# Side-chain replacements in a nanobody against isochorismatase

Target isochorismatase: MPDIGVKENDYTVTKRQWGAFFGTDLDLQLRRRGIDTIVLCGIATNIGVESTAREAFQLGYQQVFVTDAMATFSDEQHEATLKFIFPKIGRSRTTEEFIAQTK

Starting nanobody: QVQLVETGGGLVQAGGSLRLSCATSGFTFGYVLMGWYRQAPGKERELVASIRIYGRLNYADSVKGRFTISRDNAKNTISLEMNSLKPDDTAVYYCNIFPRGPIIFFNWGQGTQVTVSS

Backbone model:
């Protein structure tokens, strides 16, 4: 196999606020690469991850949330996002479900 | 650039042991979950073992008690110690990382072949 990490994903973004899109060129860079579906994980579930997800929804992206690759300050905060926000704006997967679907 | 290099595979008799190693580079932002995965011919890739931020471990039921995942932060490596190997463990083994996010671009390395003969 050739080198990993050299392909269409040679872009990084530095967040300005809770959401990854606010005040950044992330939307431009994703559009230029023809990306219409994004995969989210990280910290914190109900803060930076949820803020990015809400921004991406408004911008028209399809979204996959890898929910056991997320963490926040309490189970209650984590579950609130998973129960009340994510189903409205994307699809949730465990890491196991997600990797089974990757080539 | 993110690079993952798996090593340590090989041919081993049932009941034997192997230690896999994953060298990671380009992951400068930290992780939420790091893991070992495997794929046998004609099957989907499946989780074998993972380690979450702050050390919580998870293992597939089929490997519990036989496999041990560990991380050496100083060397940026993830290891999988595999004991009591069975023919059903035959697969290509891959490592990968879920970063602190929030958006991920997920790529697989070449993997390392583990073949367990009876």
């Amino acid at each position: 196999m050739p080198d990993i990490g050299v392909k269409e994903n040679d872009y990084t973004v530095t967040k300005r606020q809770w959401g990854a899109f606010f005040g950044t060129d992330l939307d431009l860079q994703l559009r230029r690469r023809g990306i219409d579906t994004i995969v989210l994980c990280g910290i914190a579930t109900n803060i930076g991850v949820e803020s990015t997800a809400r921004e991406a929804f408004q911008l028209g992206y399809q979204q996959v949330f890898v929910t056991d690759a997320m963490a926040t300050f309490s189970d209650e905060q984590h579950e609130a996002t998973l129960k009340f926000i994510f189903p409205k704006i994307g699809r949730s997967r465990t890491t196991e479900e997600f990797i089974a679907q990757t080539k | 650039q993110v690079q993952l290099v798996e090593t340590g595979g090989g041919l081993v008799q049932a009941g034997g042991s192997l230690r896999l190693s994953c060298a990671t580079s380009g992951f400068t932002f930290g992780y939420v979950l790091m893991g070992w995965y495997r794929q046998a011919p004609g099957k989907e890739r499946e989780l074998v073992a993972s380690i979450r931020i702050y050390g919580r471990l998870n293992y597939a039921d089929s490997v519990k008690g036989r496999f041990t995942i560990s991380r050496d932060n100083a060397k940026n490596t993830i290891s999988l110690e595999m004991n009591s190997l069975k023919p059903d463990d035959t697969a290509v083994y891959y490592c990968n990382i879920f970063p602190r996010g929030p958006i991920i671009f997920f790529n697989w390395g070449q993997g390392t072949q583990v073949t367990v003969s009876s």

The site is largely hydrophobic. The nanobody's CDR3 loop forms backbone hydrogen bonds along target Val39 to Ile43, CDR1 and CDR2 meet the target loop around Met70, and the framework covers the target helix around Ile99. Numbering is sequential along each chain and follows no antibody scheme.

All structures and outcomes here are computed predictions, and nothing was measured. Each variant is compared with the parent sequence, the best design up to that point.

## Ile104 to Trp and Asn107 to Phe

What do two aromatic replacements in CDR3 do? They are predicted to be severely damaging, and the parent sequence stays. Ile104 hydrogen-bonds to the backbone of target Val39 and rests against Val39 and Cys41, while Asn107 only grazes the target. The variant cannot be placed reliably, perhaps because tryptophan is too bulky here.

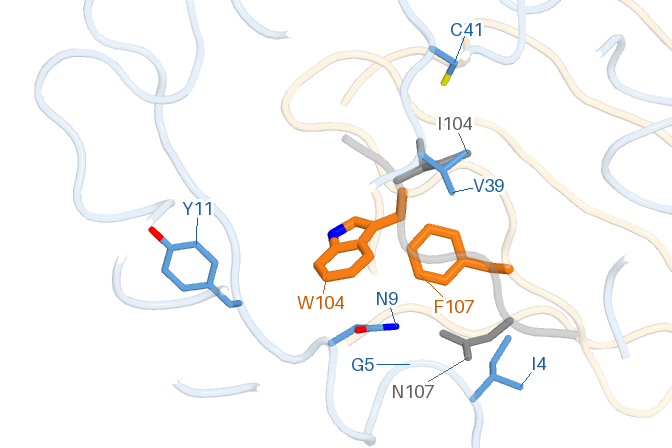
Ile104 to Trp and Asn107 to Phe, overlaid on the parent's pose, with old side chains gray, new ones orange and target residues, including Val39 and Cys41, blue. In every panel, a dashed line is a polar contact in that particular model; the text counts only contacts that most of the models share.

## Ile53 to Val and Phe105 to Leu

How do smaller hydrophobic side chains fare? The pair is predicted to be very damaging and is dropped. Ile53 in CDR2 only brushes target Ile43, whereas Phe105 lies against target Asn9 and Leu30. No dependable pose emerges, and the missing ring is the likelier cause.

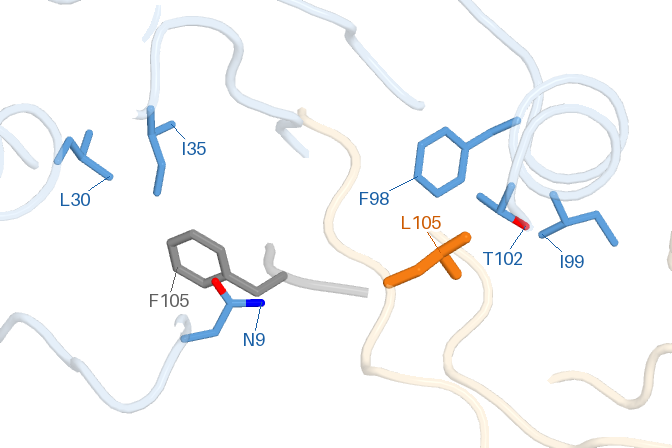
Phe105 to Leu, overlaid on the parent's pose near target Asn9 and Leu30.

## Arg52 to Thr and Pro102 to Ile

What if CDR2 and CDR3 each take a branched residue? The prediction is strongly damaging, so neither is kept. Arg52 hydrogen-bonds to the backbone of target Asp68 and Met70, which threonine may be too short to reach. Pro102 sits among target Lys15, Ala20 and Thr52 and bonds to the Cys41 backbone. With no reliable pose, blame cannot be divided.

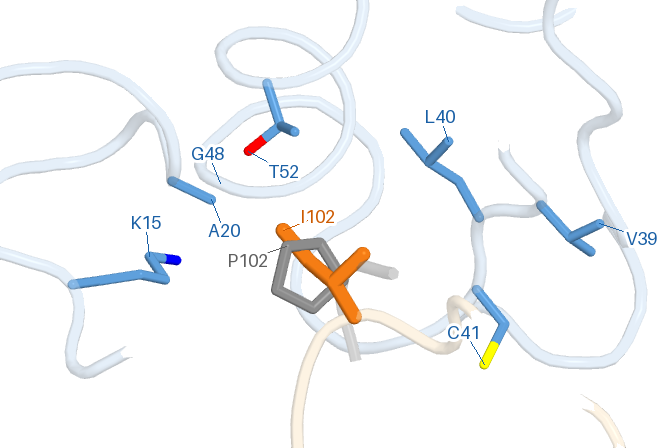
Pro102 to Ile, overlaid on the parent's pose near target Lys15, Ala20 and Thr52.

## Arg100 to Ala and Gly101 to Lys

What follows from moving a positive charge one step along CDR3? It is predicted to be advantageous, and this variant becomes the parent sequence. Ala100 keeps arginine's backbone hydrogen bond and packing with target Ile43, suggesting that the long side chain is dispensable. Lys101, like glycine, only skims target Cys41 and Gly42, and Pro102 loses contact with target Ala20. These contacts do not explain the gain.

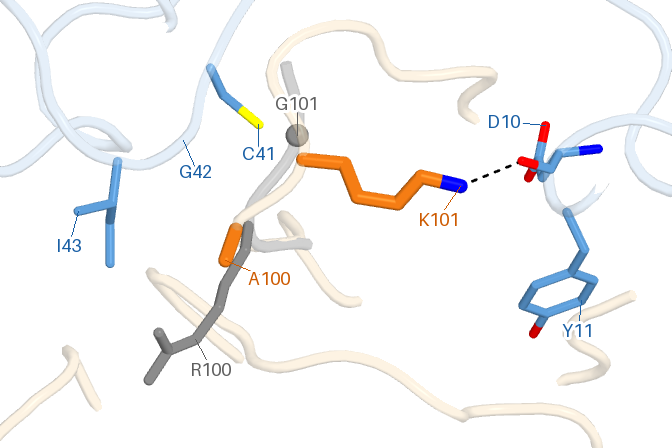
Arg100 to Ala and Gly101 to Lys beside target Cys41, Gly42 and Ile43.

## Pro99 to Leu and Phe105 to Tyr

How does CDR3 respond to losing a proline and gaining a hydroxyl? The variant is predicted to be highly damaging and is set aside. In the parent sequence, Pro99 touches target Cys41 and Phe105 touches target Leu30. The variant has no convincing pose, possibly because proline holds the loop in shape or the hydroxyl suits a nonpolar neighbor poorly.

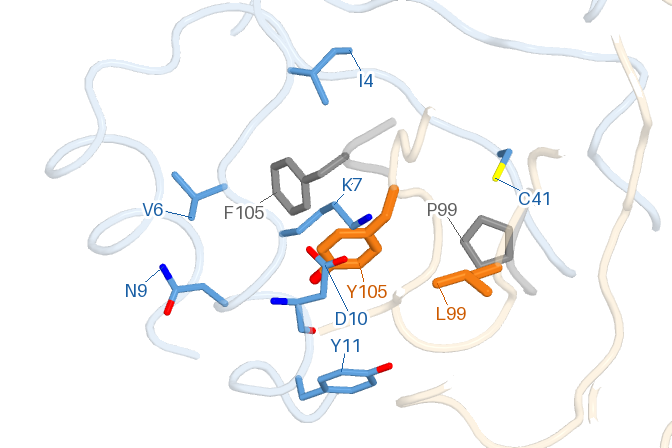
Pro99 to Leu and Phe105 to Tyr, overlaid on the parent's pose near target Val6, Asn9 and Cys41.

## Arg52 to Tyr and Ile53 to Ser

What happens when adjacent CDR2 residues change? A severely damaging effect is predicted, and the parent sequence stands. The variant's placement is uncertain. Tyrosine may be unable to copy arginine's bonds to target Asp68 and Met70, while serine replaces a residue only lightly touching target Ile43 and Ala71.

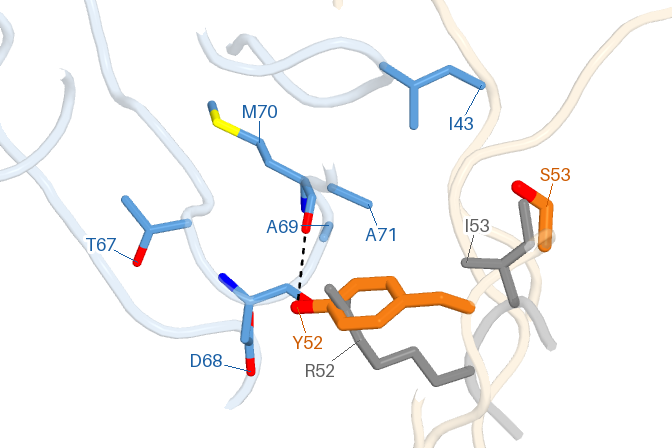
Arg52 to Tyr and Ile53 to Ser near target Ile43, Asp68 and Met70.

## Phe27 to Tyr and Lys101 to Thr

Do these CDR1 and CDR3 side chains matter? Their replacement is predicted to be tolerated, with essentially no change, so the parent sequence is retained. Neither ring at position 27 has a lasting target contact. Thr101 skims target Cys41 and Gly42 as lysine does, suggesting that the charge is unnecessary.

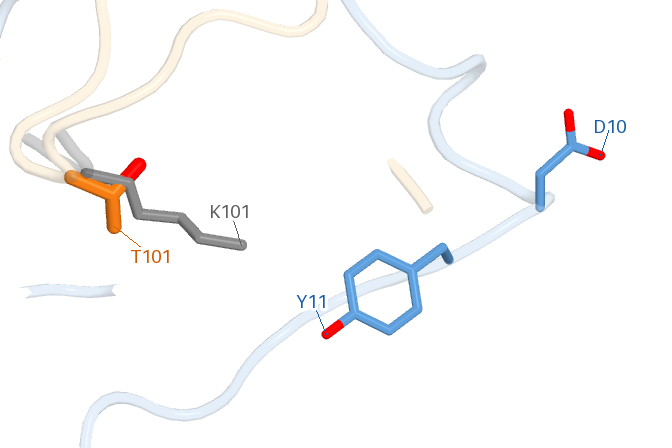
Lys101 to Thr with target Asp10 and Tyr11.

## Pro99 to Thr and Ile104 to Thr

What about two threonines in CDR3? They are predicted to be very damaging and are discarded. Both original residues press on target Cys41, and Ile104 also covers target Val39. No trustworthy pose is found, and a polar hydroxyl may be costly to bury against this nonpolar stretch.

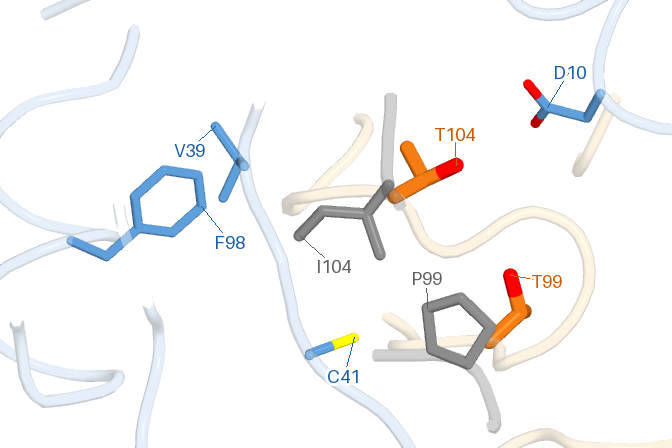
Pro99 to Thr and Ile104 to Thr, overlaid on the parent's pose near target Val39 and Cys41.

## Val32 to Leu and Pro102 to Ile

How do larger aliphatic residues fare? This pair is predicted to be strongly damaging and is not kept. Val32 in CDR1 nestles among target Gly42, Ile43, Ala69 and Met70, where leucine may be crowded. Isoleucine could also disturb the fit of position 102 against target Lys15, Val49 and Thr52, but the pose is too uncertain to tell.

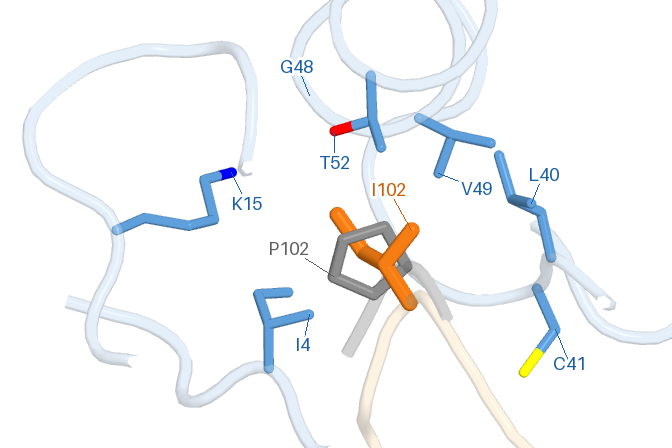
Pro102 to Ile among target Lys15, Val49 and Thr52.

## Pro102 to Val and Phe105 to Tyr

What do valine and tyrosine do in CDR3? Together they are predicted to be severely damaging, leaving the parent sequence in place. Val102 still meets target Thr52 but loses Lys15, Val49 and the backbone bond to Cys41. Tyr105 leaves target Leu30 for Val6 and Asn9. Pro99 also parts from target Cys41, and Ile103 from target Ile38 and Leu40, suggesting that much of the loop shifts.

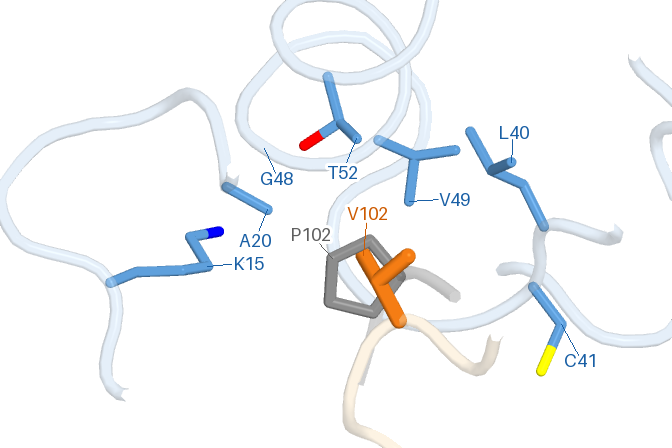
Pro102 to Val near target Lys15, Cys41 and Thr52.

## Ile103 to Pro and Phe105 to Met

What if CDR3 takes a proline and a methionine? The result is predicted to be highly damaging, and both are dropped. Ile103 lies among target Phe21, Ile38, Leu40 and Thr52, with Phe105 against target Leu30. The variant lacks a credible pose: proline may bend the backbone, and methionine cannot offer a flat ring.

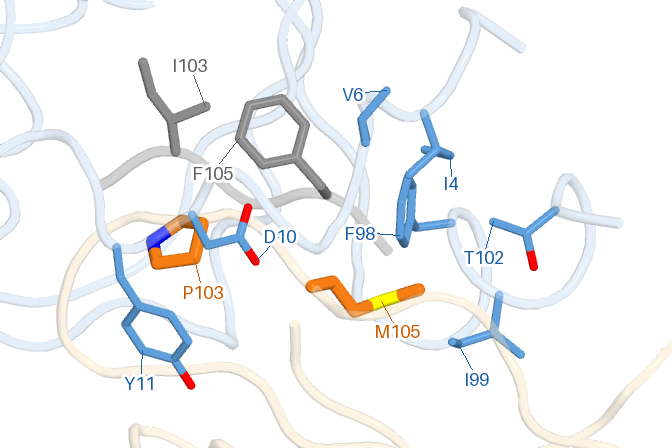
Ile103 to Pro and Phe105 to Met, overlaid on the parent's pose near target Ile4, Val6 and Tyr11.

## Phe105 to Asn and Asn107 to Asp

How does a more polar CDR3 fare? The change is predicted to be very damaging and is not adopted. No reliable pose remains. Asn107 has no persistent target contact, so losing Phe105's hydrophobic contact with target Leu30 is the simpler explanation, though the new charge could contribute.

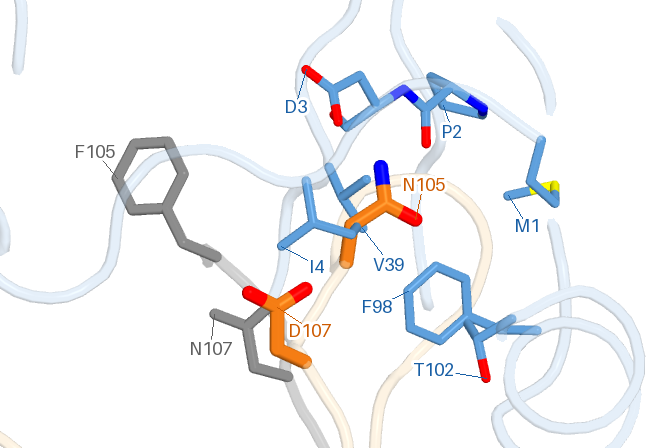
Phe105 to Asn and Asn107 to Asp, overlaid on the parent's pose near target Ile4, Val39 and Phe98.

## Ile53 to Val and Ala100 to Phe

What comes of trimming CDR2 while adding bulk to CDR3? The prediction is severely damaging, and the parent sequence holds. Ile53 only grazes the target, whereas Ala100 bonds to the backbone of target Ile43. A rigid ring might obstruct that approach where flexible arginine does not, although there is no dependable pose to confirm it.

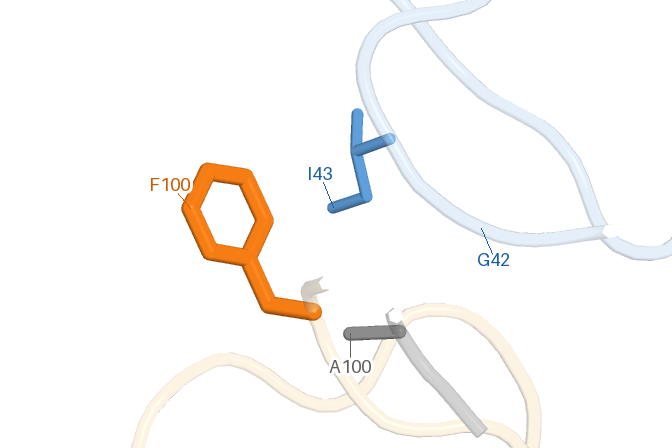
Ala100 to Phe beside target Gly42 and Ile43.

## Ile53 to Phe and Phe105 to Tyr

What about tyrosine at 105 with an aromatic residue at 53? The combination is predicted to be strongly damaging and is set aside. The original residues brush target Ile43 and Ala71 (Ile53) and rest on target Leu30 (Phe105), but the variant cannot be placed with confidence. Tyr105 has now fared badly with different partners, which casts suspicion on its hydroxyl without isolating it.

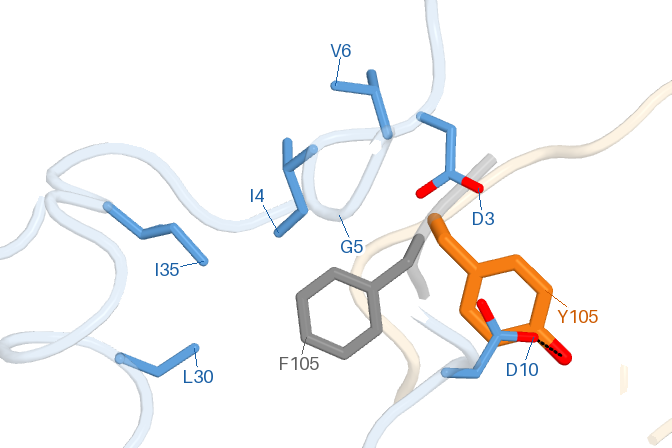
Phe105 to Tyr near target Val6, Leu30 and Ile35.

## Phe29 to Trp and Pro102 to Tyr

How do larger rings in CDR1 and CDR3 fare? They are predicted to be advantageous, and both enter the parent sequence. Tyr102 keeps the contacts with target Lys15, Val49 and Cys41, trades Thr52 for Gly48, and adds a hydrogen bond to the Ile43 backbone. Ile103 gains target Leu26 while losing Phe21, Leu40 and Thr52, and Ile104 gains target Val66. Trp29 goes from no lasting contact to merely brushing target Val13, so tyrosine's ring and hydroxyl are the likelier source of the gain.

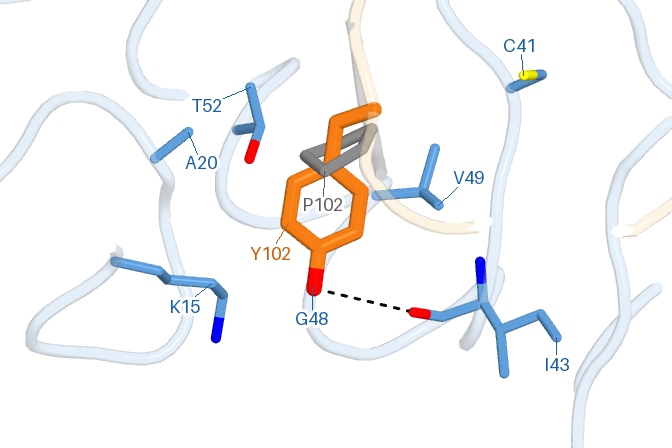
Pro102 to Tyr among target Lys15, Ile43, Gly48 and Val49.

## Arg52 to Tyr and Pro99 to Met

What do these CDR2 and CDR3 replacements do to the new parent sequence? They are predicted to be highly damaging, and neither is kept. Arg52's bonds to target Asp68 and Met70 and Pro99's contact with target Cys41 are both at stake. Without a reliable pose, either could be responsible.

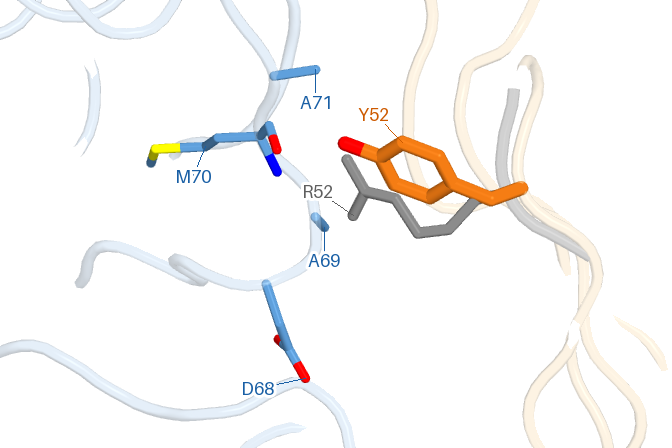
Arg52 to Tyr, overlaid on the parent's pose near target Asp68 and Met70.

## Val32 to Ile and Tyr102 to Pro

What if proline returns alongside a larger residue at 32? This is predicted to be damaging, so the parent sequence stays. Ile32 loses target Met70. Pro102 keeps target Lys15 and the Cys41 bond but gives up Gly48, Val49 and the Ile43 bond. Ile103 resumes its earlier contacts and Ile104 loses target Val66 and Phe98, consistent with tyrosine helping to seat its neighbors.

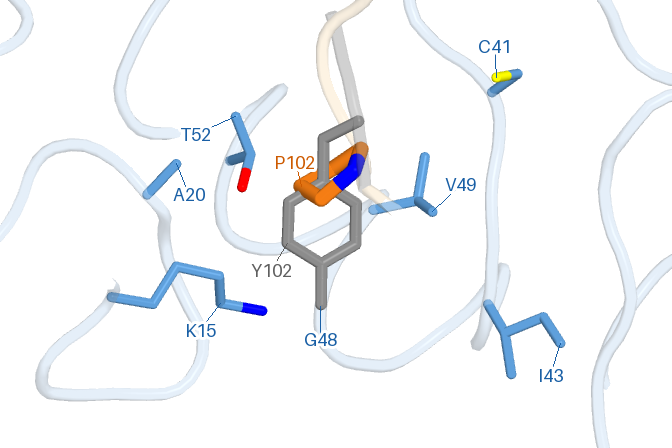
Tyr102 to Pro near target Lys15, Ile43 and Val49.

## Arg52 to Tyr and Ile104 to Val

How does tyrosine at 52 combine with a shorter residue at 104? A severely damaging effect is predicted, and the variant is dropped. Tyr52 only grazes target Asp68, without arginine's hydrogen bonds, and Val32 loses target Met70. Val104 keeps its backbone bond and its contacts with target Val39 and Cys41, but no longer reaches Leu40, Val66 or Phe98. Both replacements plausibly contribute.

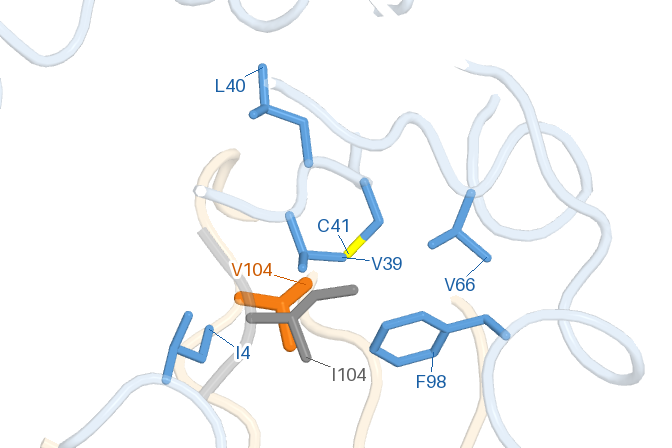
Ile104 to Val among target Val39, Leu40, Val66 and Phe98.

## Lys101 to Gly and Tyr102 to Pro

What happens when two starting residues are restored? The reversal is predicted to be very damaging and is not carried forward. Gly101 skims target Cys41 and Gly42, where lysine has no lasting contact. Pro102 picks up target Ile4 and Thr52 but loses Lys15, Gly48 and the Ile43 bond. Binder Ile103, Phe105 and Ile104 lose target Leu26, Leu30 and Val66, respectively. Glycine's flexibility may compound the loss of tyrosine.

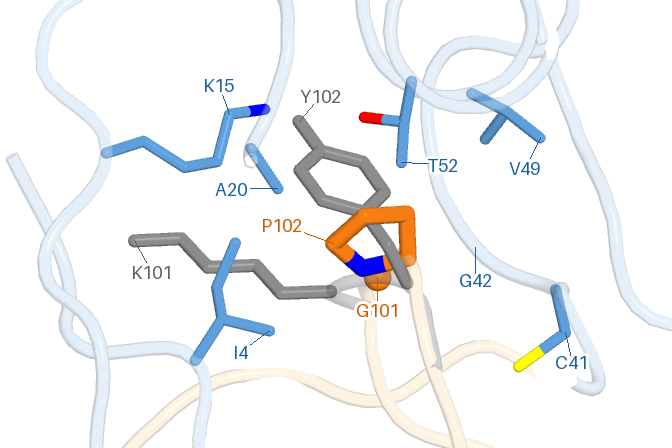
Lys101 to Gly and Tyr102 to Pro near target Lys15, Cys41 and Gly42.

## The resulting design

The best design overall is: QVQLVETGGGLVQAGGSLRLSCATSGFTWGYVLMGWYRQAPGKERELVASIRIYGRLNYADSVKGRFTISRDNAKNTISLEMNSLKPDDTAVYYCNIFPAKYIIFFNWGQGTQVTVSS

It carries Phe29 to Trp, Arg100 to Ala, Gly101 to Lys and Pro102 to Tyr. Together these are predicted to be strongly advantageous over the start, with moderate confidence in the interface.

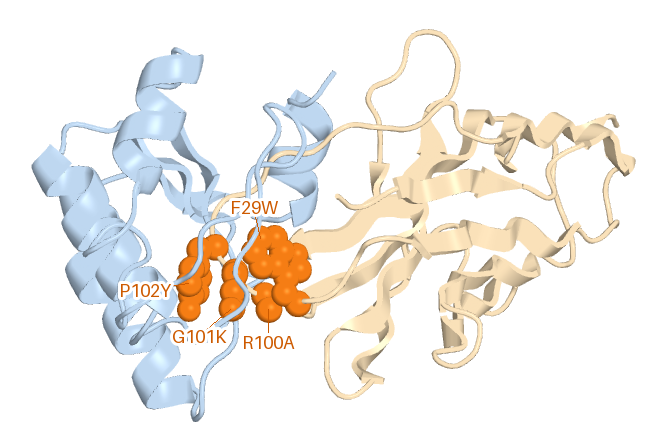
The final complex, with the target pale blue, the nanobody pale orange and the side chains that differ from the start as orange spheres.

## What does this target want from a binder?

The predictions favor a CDR3 whose backbone at positions 100, 102 and 104 pairs with target Ile43, Cys41 and Val39. Along that loop they favor a small alanine at 100, a tyrosine that both packs and hydrogen-bonds at 102, and nonpolar Pro99, Ile103, Ile104 and Phe105. Elsewhere on the binder, they favor compact Val32 and the long hydrogen-bond donor Arg52. Binder Tyr37, Phe98, Phe106 and Trp108 cover the helix around target Ile99 but are untested, while binder positions 27 and 101 allow some variation.

Because the replacements come in pairs, individual warnings are inferences. The predictions disfavor replacing Arg52, Pro99 or Phe105, enlarging Val32, and placing phenylalanine at 100, valine or isoleucine at 102, or proline at 103. At 104, they favor isoleucine over the shorter, bulkier and more polar alternatives tried.